The target is the V/A-type H+-transporting ATPase subunit E from Streptosporangiales.

Target sequence: MSDRIGEALAPLTAALLRRTEREAEQTRERAGRQAAQTVAEAEEGARAVLADARARGEREADTEAAAERVATTRRVRTIELTARREILEDFRRRARTAVTGLREDPCYPALLKSLGRMARRRGGGDLVLAEHPEGGVVGEAPGRRVDASLPALAERAVDAAQGEAERSWLS

Starting minibinder sequence: MSGLSKKDKKERKKERKRLQKDPEMVGEMSDFFEGVLEEFAEQFKEAFGDDDADDIIEHLIDKDADALS

Computed backbone of the complex, before any changes:
């Protein structure tokens, strides 16, 4: 009885064990595939994070370098323009001095007479003329004034000449 | 310009000295001064006649001849 039952049950016991072993193997294989996929996804995500950080860093460095180049160019241009303006201001001063220095020149009496004639041609014969302290004449009448002083003439000439110089430097 | 640092002011003075020797800047300053004399002479020609205006221009040039070369 027991030997016949043991013999009859042996094929069932063996089949059950093989089934259980196959199921365990399938579970290990599934877990292995899931683990490999998780690692692969983590590795790809890490590469993407590093690549993105590297790209951001490169863009920030390029932006910073470009901004620094612009600032340097602007600073150099400011230094150059300021130096040019100082030279021009010195030259304006020299030109004004040369013109007002005519007051002490032997030609001054003739110059003064001619400025008086010019003032009356422009402002009318009823102008009252007075010599300006720094040379030349000023003419006045009710509602009218003509400034033919040496400082005023010098300033007009220097301003006209500077207008030409500034167009040359700015264009 | 009031915004320049002490370092930038030193660089400006160095640049000015360089420009004063630059043949192109010297030429521009000469042209500027000649332009002033021409504008000044135009104001006198109506009053003096050309001969007297020319004498005045020559006098002004003689006072500043070294600055233009």
């Amino acid at each position: 009885m027991s030997d016949r039952i043991g013999e009859a049950l042996a094929p069932l016991t063996a089949a059950l064990l093989r089934r259980t072993e196959r199921e365990a193997e399938q579970t290990r294989e599934r877990a292995g595939r899931q683990a490999a996929q998780t690692v692969a996804e983590a590795e790809e995500g890490a590469r993407a994070v590093l690549a993105d950080a590297r790209a951001r860093g490169e863009r920030e460095a390029d932006t910073e370098a470009a901004a620094e180049r612009v600032a340097t160019t602007r600073r150099v241009r400011t230094i150059e323009l300021t130096a040019r303006r100082e030279i021009l201001e010195d030259f304006r001063r020299r030109a004004r001095t040369a013109v007002t220095g005519l007051r002490e020149d032997p030609c001054y009496p003739a110059l003064l007479k001619s400025l008086g004639r010019m003032a009356r041609r422009r402002g009318g014969g009823d102008l009252v003329l007075a010599e300006h302290p720094e040379g030349g004449v000023v003419g006045e009448a009710p509602g009218r004034r003509v400034d033919a002083s040496l400082p005023a003439l010098a300033e007009r000439a220097v301003d006209a000449a500077q207008g030409e110089a500034e167009r040359s430097w700015l264009s | 310009m009031s915004g320049l640092s002490k370092k930038d002011k030193k660089e400006r003075k160095k640049e000015r000295k360089r420009l004063q020797k630059d043949p192109e800047m010297v030429g521009e300053m000469s042209d500027f001064f000649e332009g002033v004399l021409e504008e000044f002479a135009e104001q006198f020609k109506e009053a003096f006649g050309d001969d007297d205006a020319d004498d005045i221009i020559e006098h002004l040039i003689d006072k500043d001849a070294d600055a233009l070369s």

All structures and outcomes here are computed rather than measured, so each effect on binding should be read as a prediction.

## Mutant 1: R16→I

R16→I in the binder's first helix is a probable improvement on the starting design. Arginine touches only target I87, whereas isoleucine also lies against A83 and E86. A compact hydrophobic side chain seems to fit this helical surface better than a long, charged one. This mutant becomes the parent for the next mutation.

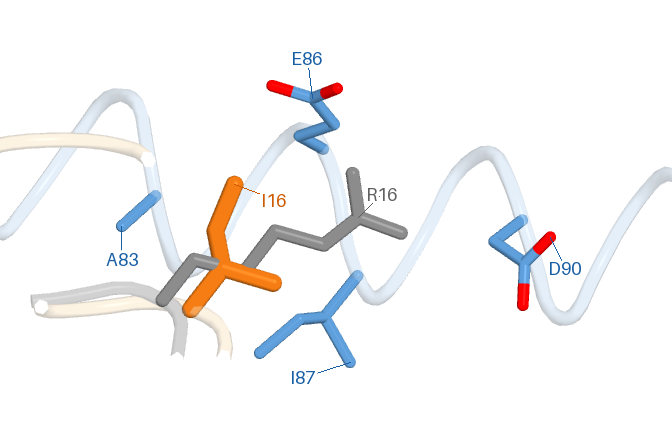
R16→I beside target A83, E86, I87 and D90, with the old side chain in gray, the new in orange and target residues in blue. In every panel, a dashed line is a polar contact in that particular model; only those that persist from model to model count as bonds in the text.

## Mutant 2: M1→Y and M29→E

With M1→Y and M29→E, the design is predicted to bind more tightly than the parent. Tyrosine reaches target R85 from a previously unengaged terminus. Glutamate keeps methionine's contact with target F91 but trades I87 and W169 for a salt bridge to R94. Either mutation could account for the gain, and both are carried forward.

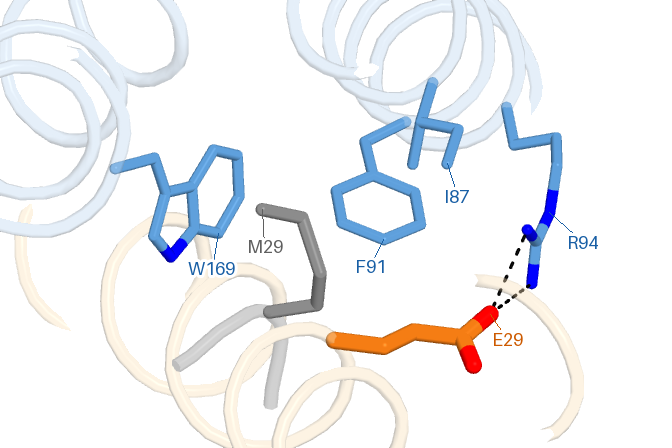
M29→E with target I87, F91, R94 and W169.

## Mutant 3: L19→P and E39→M

L19→P with E39→M appears to impair predicted binding severely. In the parent, binder L19 rests on target I87, and binder E39 on target A157 and A160; the mutant cannot be placed reliably. Proline lacks a backbone amide hydrogen and may disrupt the first helix, but the two effects cannot be separated. Neither mutation is kept.

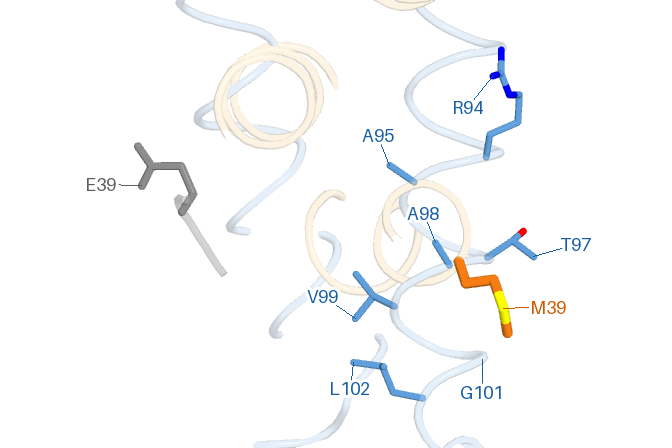
E39→M, with the mutant overlaid on the parent's pose and target R94, A95, A98, V99 and L102 among the residues drawn.

## Mutant 4: F33→R

F33→R in the second helix is a probable impairment, and a large one. Phenylalanine sits against target F91, R94 and A95, while arginine finds no lasting contact. The likely cost is lost aromatic packing, perhaps compounded by a positive charge near target R94. The parent retains F33.

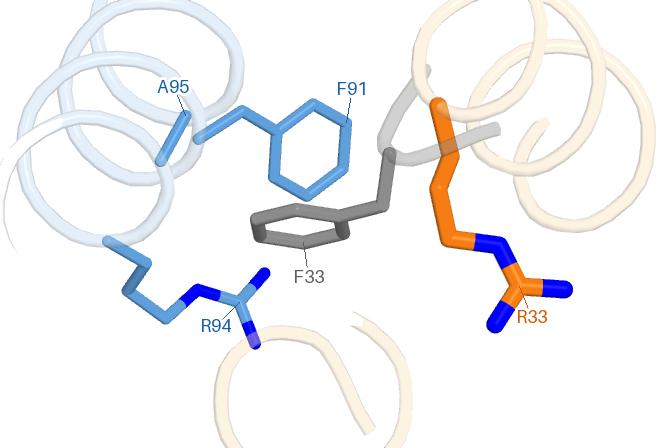
F33→R with target F91, R94 and A95.

## Mutant 5: D64→L

The mutation is D64→L, and the resulting design is predicted to bind far more tightly than the parent. Aspartate makes no persistent contact from the third helix, but leucine covers target A98, V99 and L102. Burying this hydrophobic patch, a poor environment for a carboxylate, plausibly explains the gain. Contacts also shift elsewhere, with binder V36 reaching target F91 and binder Y1 leaving target R85. L64 is carried forward.

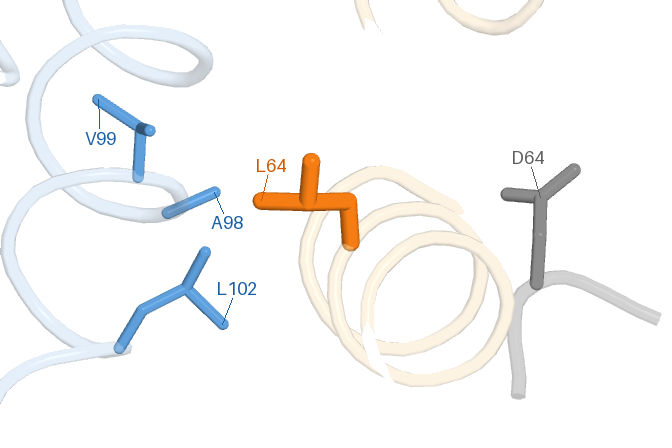
D64→L with target A98, V99 and L102, the parent overlaid on the mutant's pose.

## Mutant 6: R12→V

R12→V appears to improve binding in the model. Valine preserves arginine's contacts with target T82 and A83 and adds I79. As at binder position 16, a short, branched side chain seems suited to close packing between helices. This mutant becomes the parent.

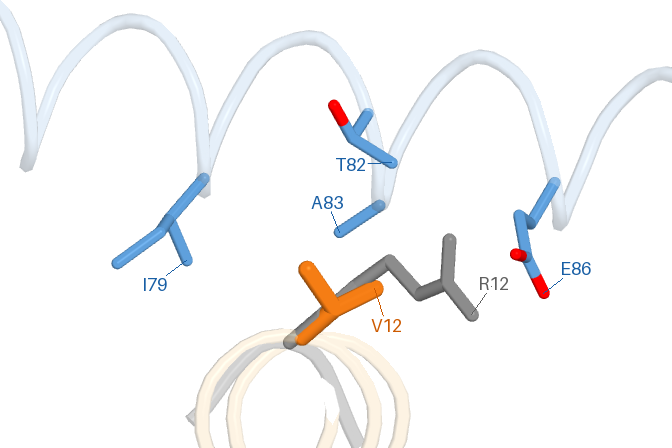
R12→V with target I79, T82, A83 and E86.

## Mutant 7: I16→V

I16→V is probably neutral. Valine, one carbon smaller, loses target E86 but still meets A83 and I87, suggesting that these nonpolar partners are the ones that matter. The parent keeps I16.

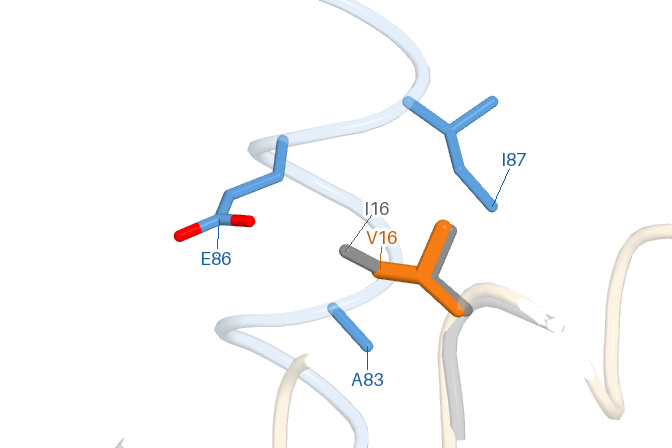
I16→V with target A83, E86 and I87.

## Mutant 8: D8→M

With D8→M, the design is expected to bind about as tightly as the parent. Methionine gives up aspartate's salt bridge to target R75, while still lying along that residue and extending to I79. The added packing may offset the lost charge pair. The mutation is not adopted.

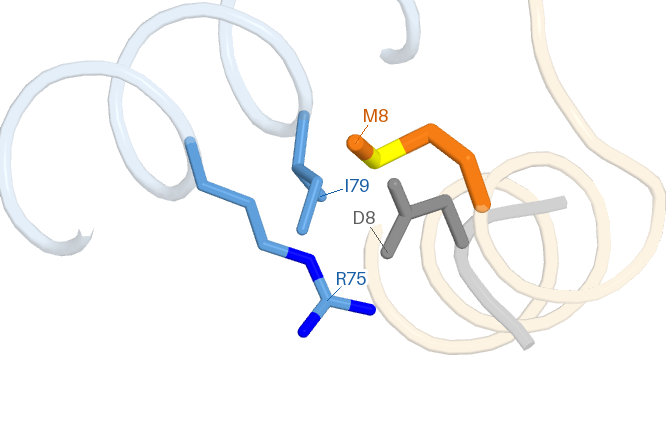
D8→M with target R75 and I79.

## Mutant 9: F40→I

F40→I appears to leave predicted binding unchanged. Phenylalanine spans target V99, L153, A154 and A157, of which isoleucine reaches only A157. New contacts elsewhere, including binder F44 with target L102, may compensate, though the tolerance is not clearly explained. The parent keeps F40.

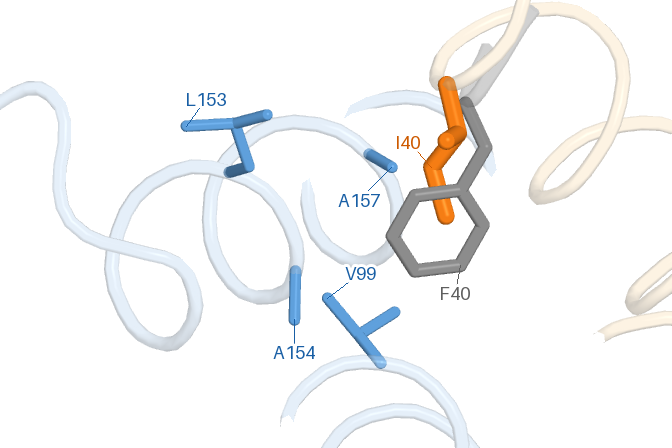
F40→I with target V99, L153, A154 and A157.

## Mutant 10: K63→R

K63→R probably makes no difference. Both side chains form a salt bridge with target D105. Arginine also leans on target L102 and D105 and hydrogen-bonds to the backbone of G101, but these additions bring no evident advantage. Lysine stays.

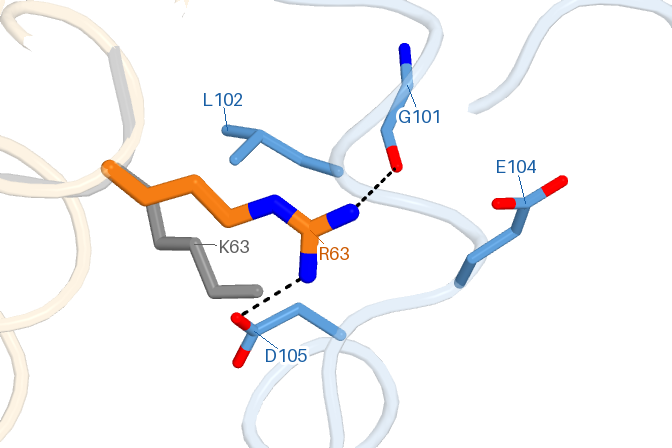
K63→R with target G101, L102, E104 and D105.

## Mutant 11: Y1→M

The reversion Y1→M gives a binder predicted to be about as tight as the parent. Tyrosine now rests on target T82 and E86; methionine keeps only E86, adding a backbone hydrogen bond. Tyrosine thus seems dispensable in this background, which hints that M29→E mattered more in mutant 2. The parent retains Y1.

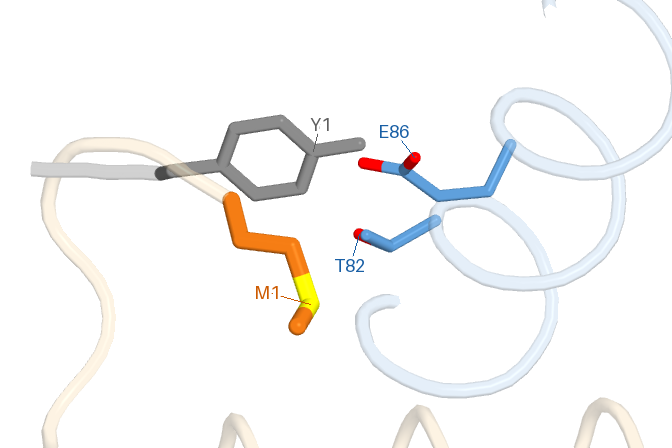
Y1→M with target T82 and E86.

## Mutant 12: D51→Y

D51→Y appears to have no effect on modelled binding. Aspartate, in the loop before the binder's third helix, forms a salt bridge with target R117, which tyrosine merely grazes. The charge pair may contribute little, as is common where water competes for both partners. Aspartate is retained.

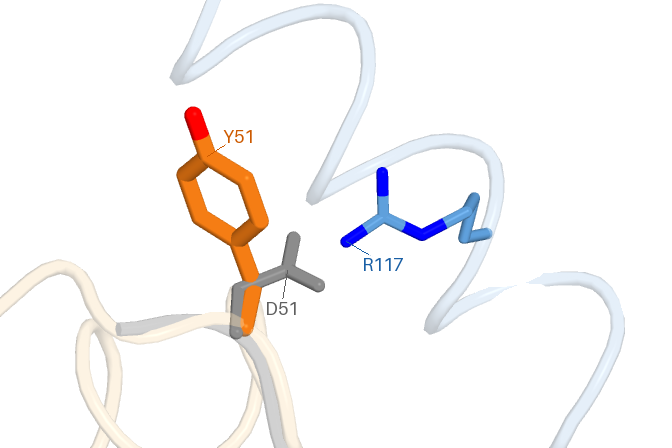
D51→Y with target R117.

## Mutant 13: E28→K and G35→Q

E28→K and G35→Q together are probably neutral. Lysine stays against target W169 but forfeits glutamate's salt bridge to R84. Glutamine settles on target A161, which glycine scarcely reaches. The effects may cancel or may both be small, and neither mutation is kept.

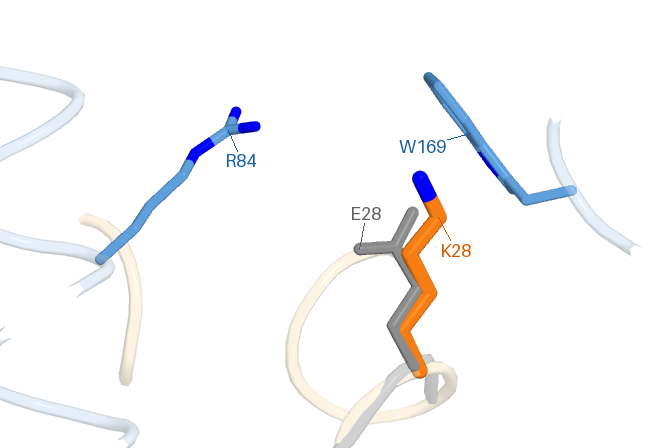
E28→K with target R84 and W169.

## Mutant 14: V12→M

With V12→M, the design is predicted to bind more loosely than the parent. Methionine retains target T82 and A83 but, like the earlier arginine, misses I79, and binder I16 loses target E86. Hydrophobicity alone therefore seems insufficient here, and valine's compact shape probably matters. The parent keeps V12.

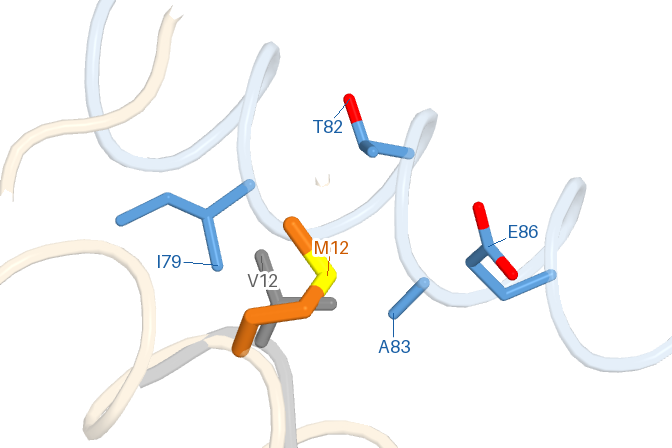
V12→M with target I79, T82, A83 and E86.

## Mutant 15: E15→V and G35→I

E15→V with G35→I appears not to alter predicted binding. Valine removes a negative charge beside target E80 and keeps only the contact with A83. Isoleucine, unlike glycine, packs against target A161 and E164, but binder E39 now lies near that glutamate. One repulsion may replace another, and the parent is unchanged.

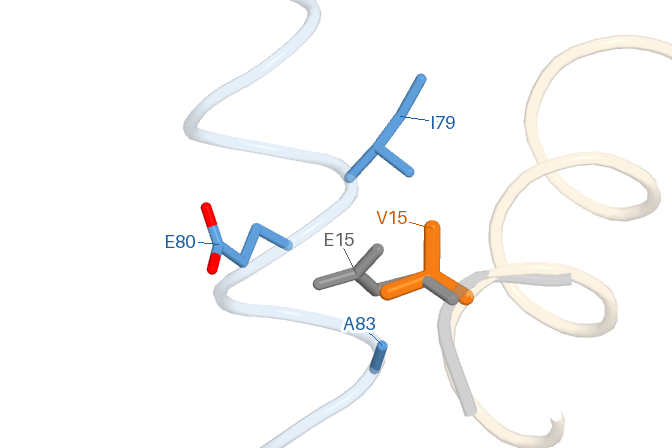
E15→V with target I79, E80 and A83.

## Mutant 16: Q43→S

Q43→S in the second helix is probably a severe impairment. Glutamine lies against target L153 and hydrogen-bonds to its backbone; serine does neither and touches A157 instead. Binder V36 and A47 also lose target A161 and M118, respectively. Glutamine's reach may be needed to seat this helix, and it is retained.

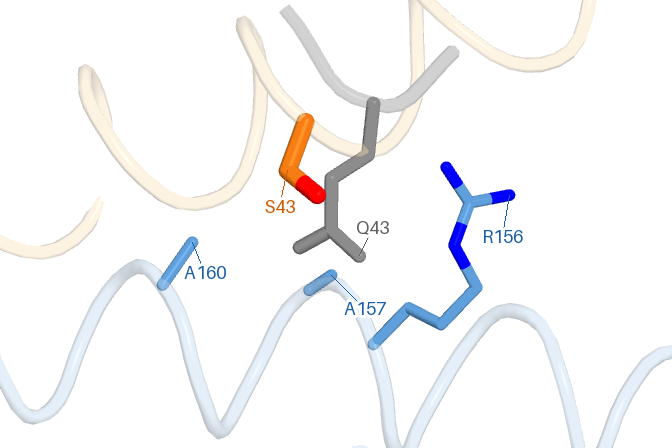
Q43→S with target R156, A157 and A160, the parent overlaid on the mutant's pose.

## Mutant 17: L60→Q

The mutation is L60→Q, and the resulting design is expected to bind about as tightly as the parent. Glutamine keeps leucine's contact with target L111 but loses L102. Binder F44 picks up target L102, which may explain why a polar residue is tolerated. The parent keeps L60.

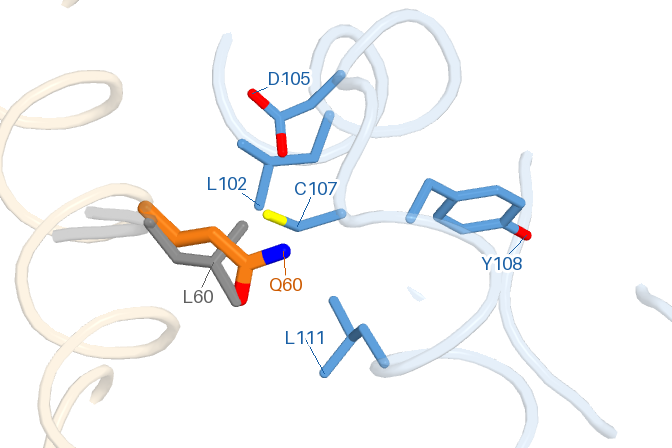
L60→Q with target L102, D105, C107, Y108 and L111.

## The resulting design

The best design is mutant 6, which carries M1→Y, R12→V, R16→I, M29→E and D64→L. Its interface is modelled with confidence, and it is predicted to bind far better than the starting design.

Final sequence: YSGLSKKDKKEVKKEIKRLQKDPEMVGEESDFFEGVLEEFAEQFKEAFGDDDADDIIEHLIDKLADALS

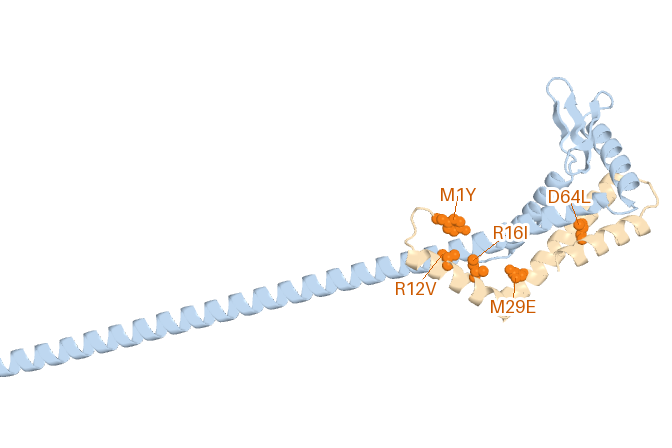
The whole final complex, with the target in pale blue, the binder in pale orange and side chains that differ from the start as orange spheres.

The predictions favor hydrophobic packing from all three binder helices. On the first, compact branched side chains suit the target's I79, A83 and I87: valine at position 12, and isoleucine or valine at 16. On the second, phenylalanine is favored at 33, against target F91, along with glutamine at 43, a polar side chain long enough to reach the backbone of target L153. On the third, leucine at 64 covers target A98, V99 and L102. Glutamate at binder position 29 may help, but it is never tested alone and makes no steady contact in the final model.

The predictions disfavor long side chains at binder position 12, arginine at 16 or 33, serine at 43 and aspartate at 64. Proline within the first helix is also suspect, although it is tested only alongside another mutation. The salt bridges from binder D8 and D51 appear replaceable, and extra contacts at position 63 add little. This target is predicted to reward side chains shaped to its nonpolar patches, together with a well-placed hydrogen bond to its backbone.